# Mutations at the interface of a minibinder and a LysR family regulator

The starting design was a helical minibinder of 69 residues, modelled against a LysR family transcriptional regulator from Actinobacillus, possibly a single domain of that protein.

Target sequence: METVKALLILGKVLDAGNMSQVARELGISSSAVSQHIRQLEKHYGIRVLNRTTRKISPTEAGQILWQGAKEIEHALVSNISTKSDRSSNRF

Starting binder sequence: SPEARLAVEILKFLVEEAKAIVRRVRESGDPSLREELIRESIERFKRRFGSESEFVRLFTKFLRLLVNA

The predicted pose of the binder on its target:
Amino acid sequence: METVKALLILGKVLDAGNMSQVARELGISSSAVSQHIRQLEKHYGIRVLNRTTRKISPTEAGQILWQGAKEIEHALVSNISTKSDRSSNRF
Amino acid sequence: SPEARLAVEILKFLVEEAKAIVRRVRESGDPSLREELIRESIERFKRRFGSESEFVRLFTKFLRLLVNA
Repeated sequence: METVKALLILGKVLDAGNMSQVARELGISSSAVSQHIRQLEKHYGIRVLNRTTRKISPTEAGQILWQGAKEIEHALVSNISTKSDRSSNRF
Repeated sequence: SPEARLAVEILKFLVEEAKAIVRRVRESGDPSLREELIRESIERFKRRFGSESEFVRLFTKFLRLLVNA
């Protein structure tokens, strides 16, 4: 629920490298974007972004989650290309 | 999109499992427990998301990266 939204927002922020751009795309404030990511970090007890300067960069865990999201989504999209699997309710 | 939603659900499960493994290995003081816990997580993944070999491989890859990070 909130975790799913926060993971989507994290991916968008890392893709864009810019919280303000993602905030604009989502129709919410930049502080709300940051808050979703902070809530994700608090919930799982991990840091996903380095916040040492104004530059957005992922931590090691953030990079893994970012790359994992891309590879998993790509595999799901590729799996749709098989004719029989397009009509299946599994996955 | 449905694919993006499923990817995020898998990612959520991945993070939860990695956190649990790291915690349990730390509490046990026995690094050899890690491999057993990874195997158990792979079985839970299969039960929830299916046994498709590509997705099992991806889950396993990123689980190992997270628990070793």

The structures and all effects on binding described here were computed, not measured.

The binder met the target with its first and third helices. Along helix 1, A7, V8, I10, L11 and V15 lay against a largely hydrophobic surface that included target V4, L7, L8, Y44, L65 and I72. In helix 3, F55, L58, F62, L65 and L66 followed the target helix from N79 back to I64, and K61 formed a salt bridge with target E71.

## E54F + F55Y

With E54F + F55Y applied to the binder, predicted binding went down. Both helix 3 residues had touched target A75, and F55 also reached L76 and N79. The variant could not be placed reliably on the target, so neither an exposed ring at 54 nor an added hydroxyl at 55 could be singled out as the cause.

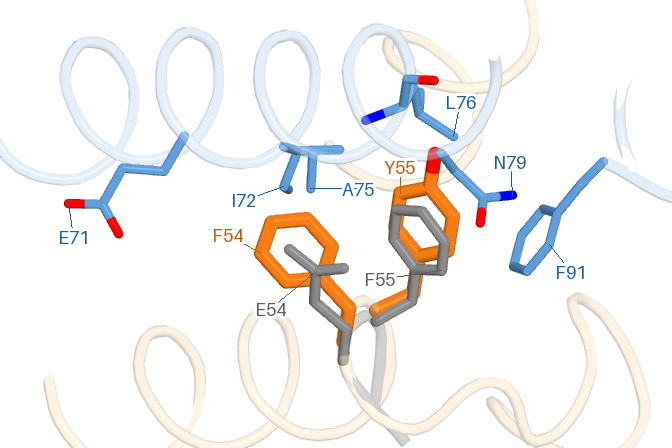
E54F + F55Y laid onto the earlier pose near target A75, L76 and N79, with old side chains gray, new ones orange and target residues blue. Here and below, any dashes link polar atoms that lie close in one sampled model; the discussion ignores those that don't recur across predictions.

## L66I

According to the prediction, the L66I variant bound less well than the running best, still the starting design. Binder L66 had rested on target I64 and L65 near the end of helix 3, whereas the variant had no dependable pose. Isoleucine is similarly hydrophobic but branches closer to the backbone, so shape may have mattered here.

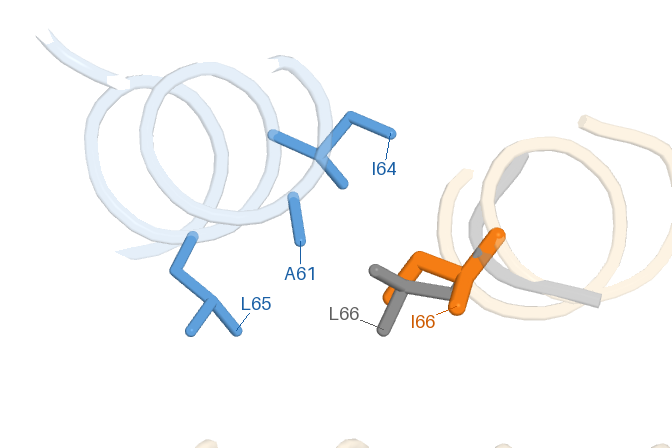
L66I laid onto the earlier pose beside target A61, I64 and L65.

## A4E + L6I + F62Y

Following A4E + L6I + F62Y, the modelled complex was far more stable, and this design became the running best. Binder Y62 kept the ring's contacts with target Q67, G68 and E71, added I64, and hydrogen bonded to E71. In helix 1, E4 reached target L8 and E73, where alanine had only grazed E73, and I6 touched F91 as well as L76. Elsewhere, binder I10 met target F91, L11 met target L7, and the backbone of R47 bonded to target R90. The tyrosine hydroxyl plausibly suited the neighbouring carboxylate, but the gain belonged to the three mutations jointly.

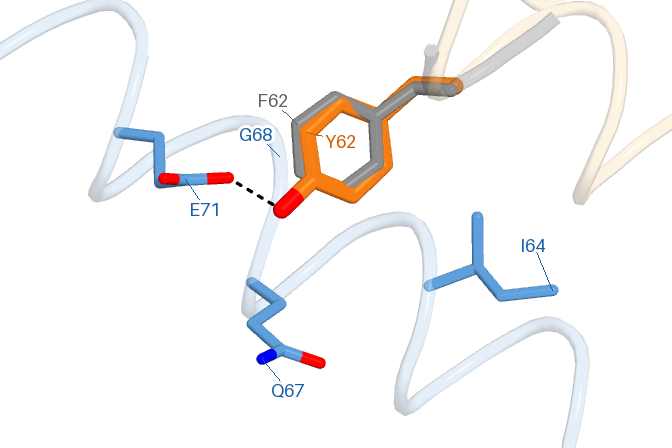
F62Y among target I64, Q67, G68 and E71.

## E3D + I10L + A69V

When E3D + I10L + A69V was introduced, expected binding fell. The shorter aspartate at binder position 3 kept target L76 and V77 but lost I80, and L10 kept I72 but lost F91. The terminal valine touched target E60, as alanine had. The backbone bond to target R90 also disappeared, suggesting a looser hold on the target's tail.

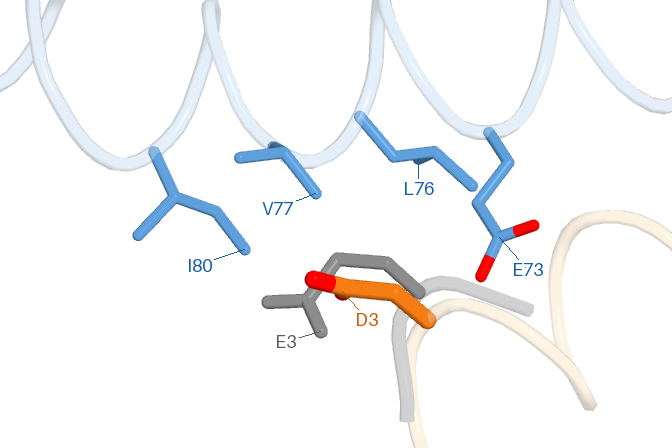
E3D near target L76, V77 and I80.

## E4K + L11F + F55M

The E4K + L11F + F55M variant was predicted to bind far more weakly than the running best. Binder K4 kept target E73 but lost L8, while F11 added A69. M55 touched target I72 and L76, giving up A75, N79 and F91, and binder I6 and I10 lost F91 too. A bulkier residue at 11 and the missing ring at 55 may each have disturbed the hydrophobic centre.

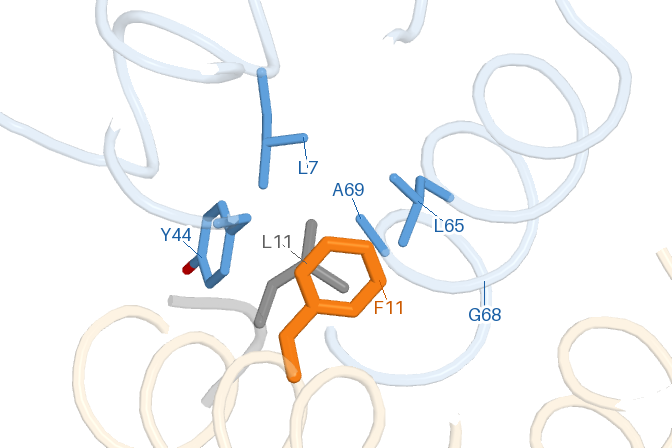
L11F beside target L7, L65 and A69.

## E9K + Y62W

After E9K + Y62W, the computed complex was much less stable, and its arrangement was uncertain. Binder E9 had only brushed target V4, whereas Y62 had covered G68 and bonded to E71. An indole may have been too large for that site, although the charge reversal at 9 could also have contributed.

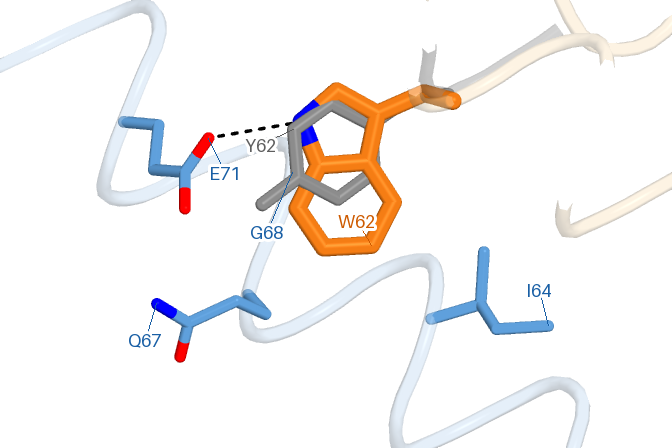
Y62W near target I64, Q67, G68 and E71.

## A7E

Applying A7E lowered predicted binding. The glutamate in helix 1 still touched target I72 and E73, but it brought a negative charge close to that of E73. Binder E3 also lost target L76 and V77, and L11 lost target L7. Repulsion and added bulk probably unsettled a helix that alanine had allowed to sit close.

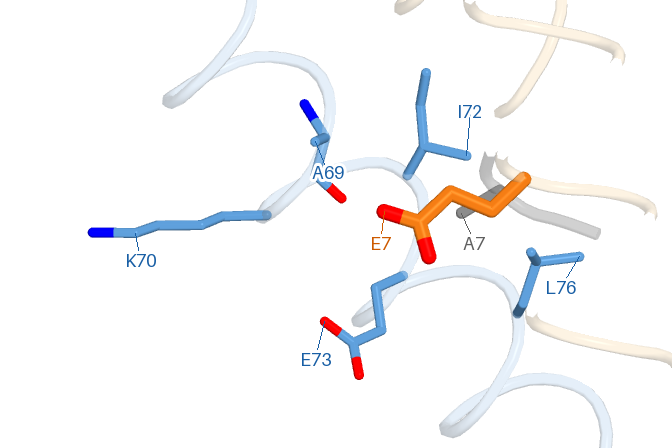
A7E next to target I72 and E73.

## I6D + K12P

In the prediction, the I6D + K12P variant bound less tightly than the running best. Binder D6 made no consistent contact where isoleucine had met target L76 and F91, and P12 touched V4 instead of T3. Binder E16 gained a hydrogen bond to target H43, but E3 and E4 lost contacts. Aspartate suits a hydrophobic patch poorly and proline disrupts helices, so either could have been responsible.

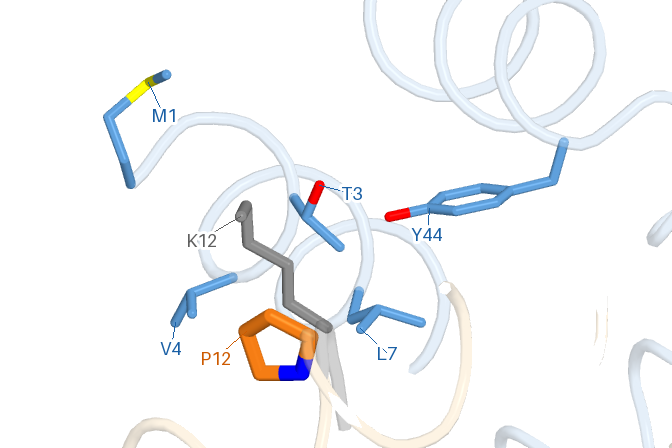
K12P near target T3, V4 and L7.

## V8K + Y62D + L66I

Following V8K + Y62D + L66I, the complex was predicted to be far less stable, and no trustworthy pose emerged. Binder V8 had sat among target V4, L7 and L8, an unpromising place for a charge, and aspartate at 62 would have faced the like charge of target E71. L66I had already been unfavorable alone in the starting design.

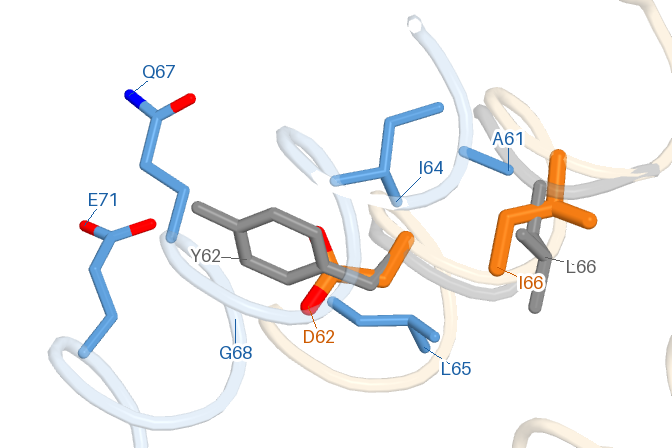
Y62D and L66I laid onto the earlier pose along target I64, L65, G68 and E71.

## L11I + F55Y + Y62F

With L11I + F55Y + Y62F in place, expected binding dropped sharply and the binder's position was unresolved. The mutations altered the branching of a side chain that had touched target L7 and L65, added a hydroxyl to the ring beside L76 and F91, and removed the hydroxyl suited to E71. Both designs containing F55Y had now lacked a clear pose, although neither isolated it.

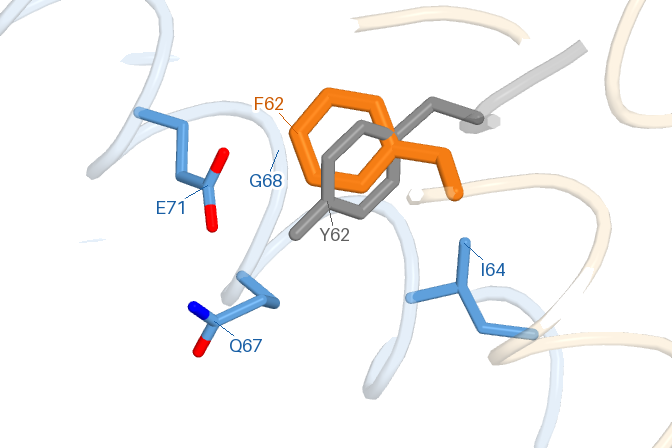
Y62F beside target Q67, G68 and E71.

## E52D + E54R

According to the prediction, the E52D + E54R variant bound better than the running best, which it replaced. Binder E52, in the loop before helix 3, had made no lasting contact, but D52 lay against target S88 and shared a backbone-to-backbone hydrogen bond with it. R54 exchanged the contact with target A75 for a hydrogen bond to N79. Together they appeared to secure the polar edge of the site.

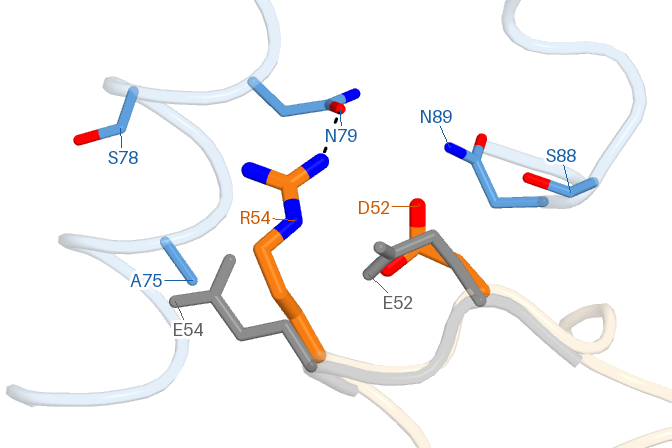
E52D and E54R near target A75, N79 and S88.

## V15L

After V15L, the modelled complex was more stable, and the mutation was carried into the running best. Leucine in helix 1 kept valine's contacts with target Y44 and L65 and extended to target L7, although binder L66 lost A61. The longer side chain probably filled this hydrophobic pocket more completely, and leucine also favors a helix more than valine does.

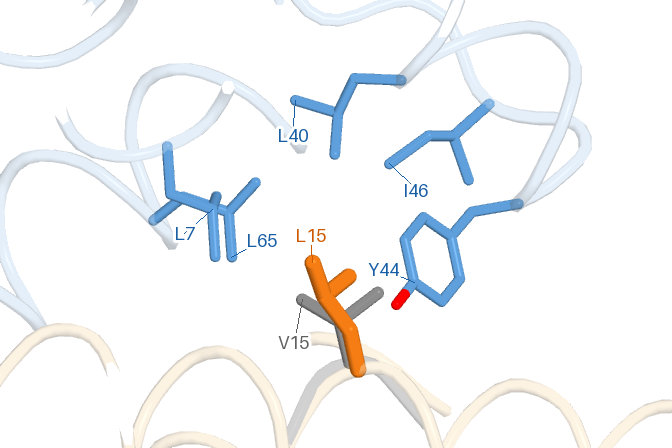
V15L among target L7, L40, Y44, I46 and L65.

## L15V + D52K + L58I

When L15V + D52K + L58I was applied, predicted binding fell steeply. Binder V15 again fell short of target L7. K52 gave up the backbone bond to target S88, instead bonding to N79 and touching N89, while I58 kept E71 and I72. Binder L11 shifted from target L65 to I72. Undoing V15L probably explained part of the loss.

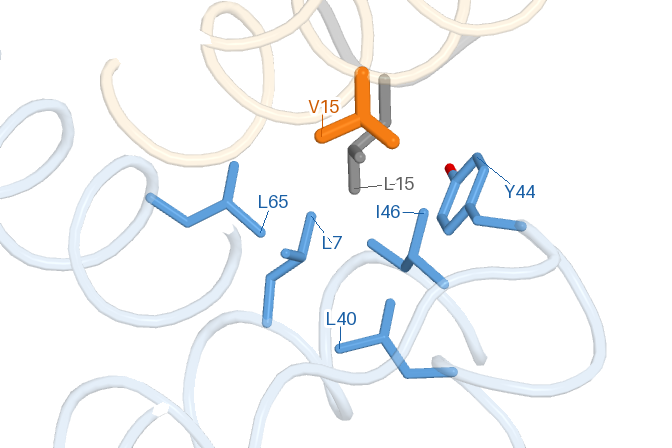
L15V near target L7, Y44 and L65.

## L65K

The L65K variant was predicted to bind about as well as the running best and was not retained. Lysine at this helix 3 position touched target I64, as leucine had, and the backbone of binder K46 gained a bond to target R90. The position seemed exposed enough for lysine's aliphatic stem to make the contact while its charge remained in solvent.

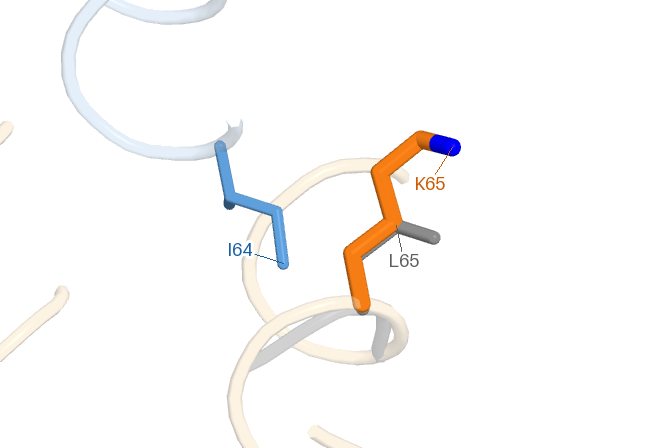
L65K beside target I64.

## E4H + V8Y + L11I

Following E4H + V8Y + L11I, the computed complex was about equally stable, and the running best was kept. Binder H4 retained target L8 and hydrogen bonded to E73. Y8 exchanged target V4 for A69, and I11 exchanged target L65 for G68, both keeping L7. Helix 1 thus appeared to accept a different arrangement, although gains and losses may have cancelled.

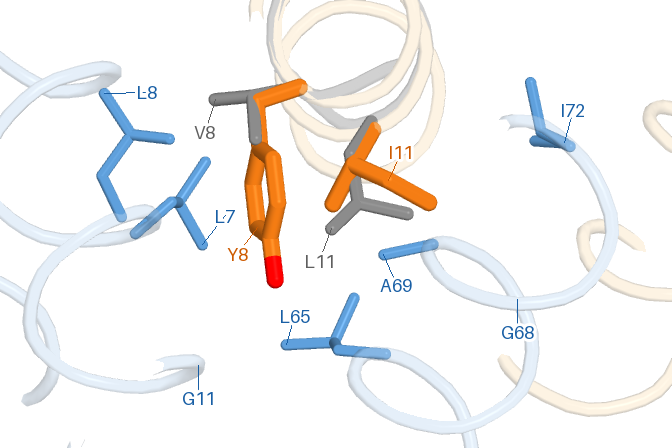
V8Y and L11I among target L7, L8, G68 and A69.

## L11Y

With L11Y applied, expected binding went down sharply. The tyrosine kept target L7, L65 and A69, added G68 and I72, and hydrogen bonded to the backbone of target L65. Binder E4 meanwhile came close to the like charge of target E73. The extra contacts did not explain the result. A large, polar-tipped ring may have crowded this hydrophobic site, consistent with the earlier design containing L11F.

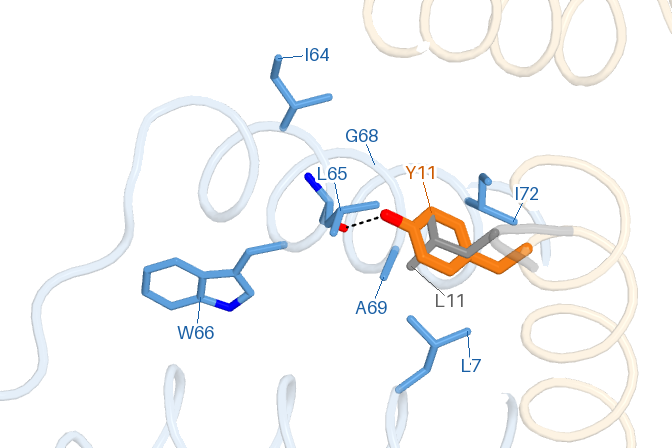
L11Y among target L7, L65, G68, A69 and I72.

## K12E + R48N + F55H

In the prediction, the K12E + R48N + F55H variant bound worse than the running best. Binder E12 added target V4 to T3, and N48 in helix 2 lost arginine's marginal contact with target R90. H55 kept target A75 and L76 but exchanged F91 for N79. Binder E16 gained a bond to target H43, while K19 slipped off the side chain of Y44. The smaller, more polar ring at 55 may have suited its hydrophobic neighbours less well.

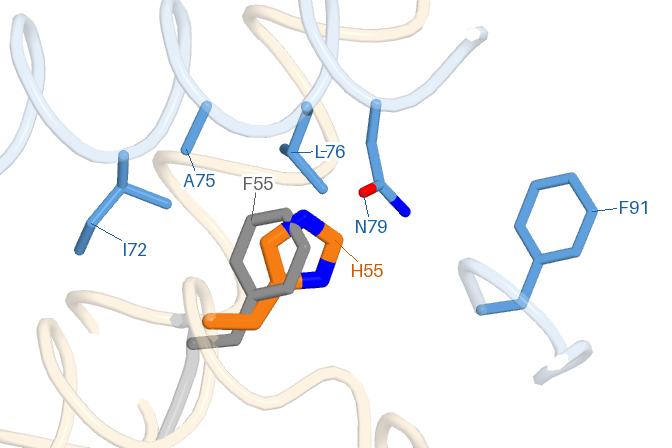
F55H near target A75, L76, N79 and F91.

## I6L + D52K + Y62N

After I6L + D52K + Y62N, the modelled complex was much less stable. Binder L6 preserved the contacts with target L76 and F91. K52 again traded target S88 for N79, this time approaching the like charge of K83. N62 only skimmed target I64, G68 and E71 and made no hydrogen bond to E71. The contacts pointed to positions 52 and 62 without separating their effects.

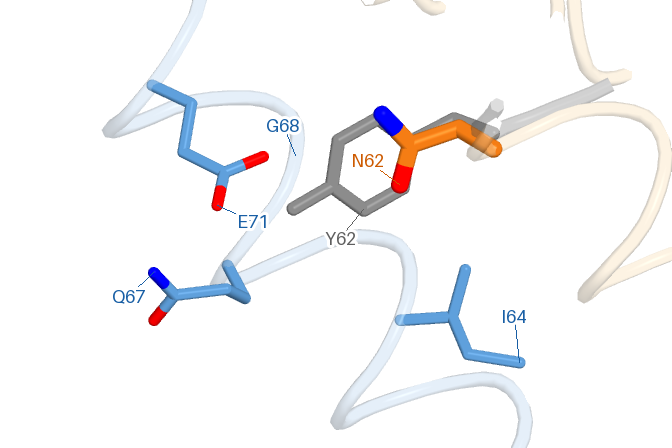
Y62N near target I64, Q67, G68 and E71.

## The resulting design and what the target favors

The best design overall carried A4E + L6I + V15L + E52D + E54R + F62Y. It had a confidently modelled interface and was predicted to bind far better than the starting design.

Final binder sequence: SPEERIAVEILKFLLEEAKAIVRRVRESGDPSLREELIRESIERFKRRFGSDSRFVRLFTKYLRLLVNA

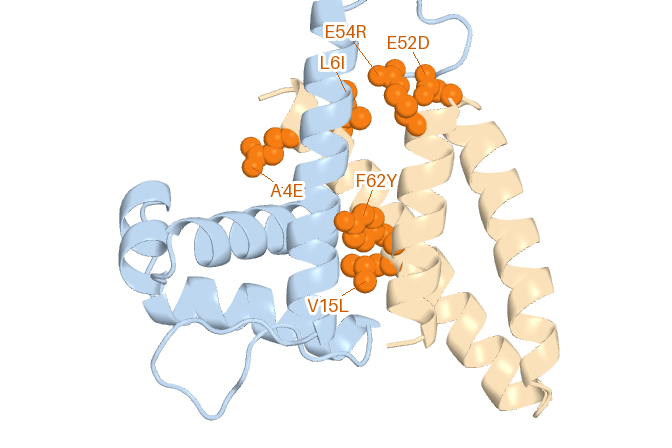
The whole final complex, with the target pale blue, the binder pale orange and side chains that differ from the start as orange spheres.

The predictions favored a closely fitted hydrophobic face on binder helix 1. Single mutations supported a small residue at 7 against target I72 and E73, leucine over tyrosine at 11, and leucine over valine at 15, where it reached target L7, Y44 and L65. On helix 3, they favored leucine over isoleucine at 66, while binder position 65 tolerated lysine.

Evidence from combined mutations was less direct. It favored aliphatic residues at binder positions 6 and 10 and phenylalanine at 55, gathered around target I72, L76 and F91. It also favored tyrosine at 62, lying over target G68 and bonded to E71, and the pairing of D52 and R54 beside target S88 and N79.

The predictions argued against an acidic residue at binder position 7, aromatic bulk at 11 and, more tentatively, lysine at 52, proline in helix 1, charges facing the hydrophobic surface, or replacement of F55 or Y62. They favored side chains that fitted the central surface, with polar partners around its rim, over those that simply made more contacts.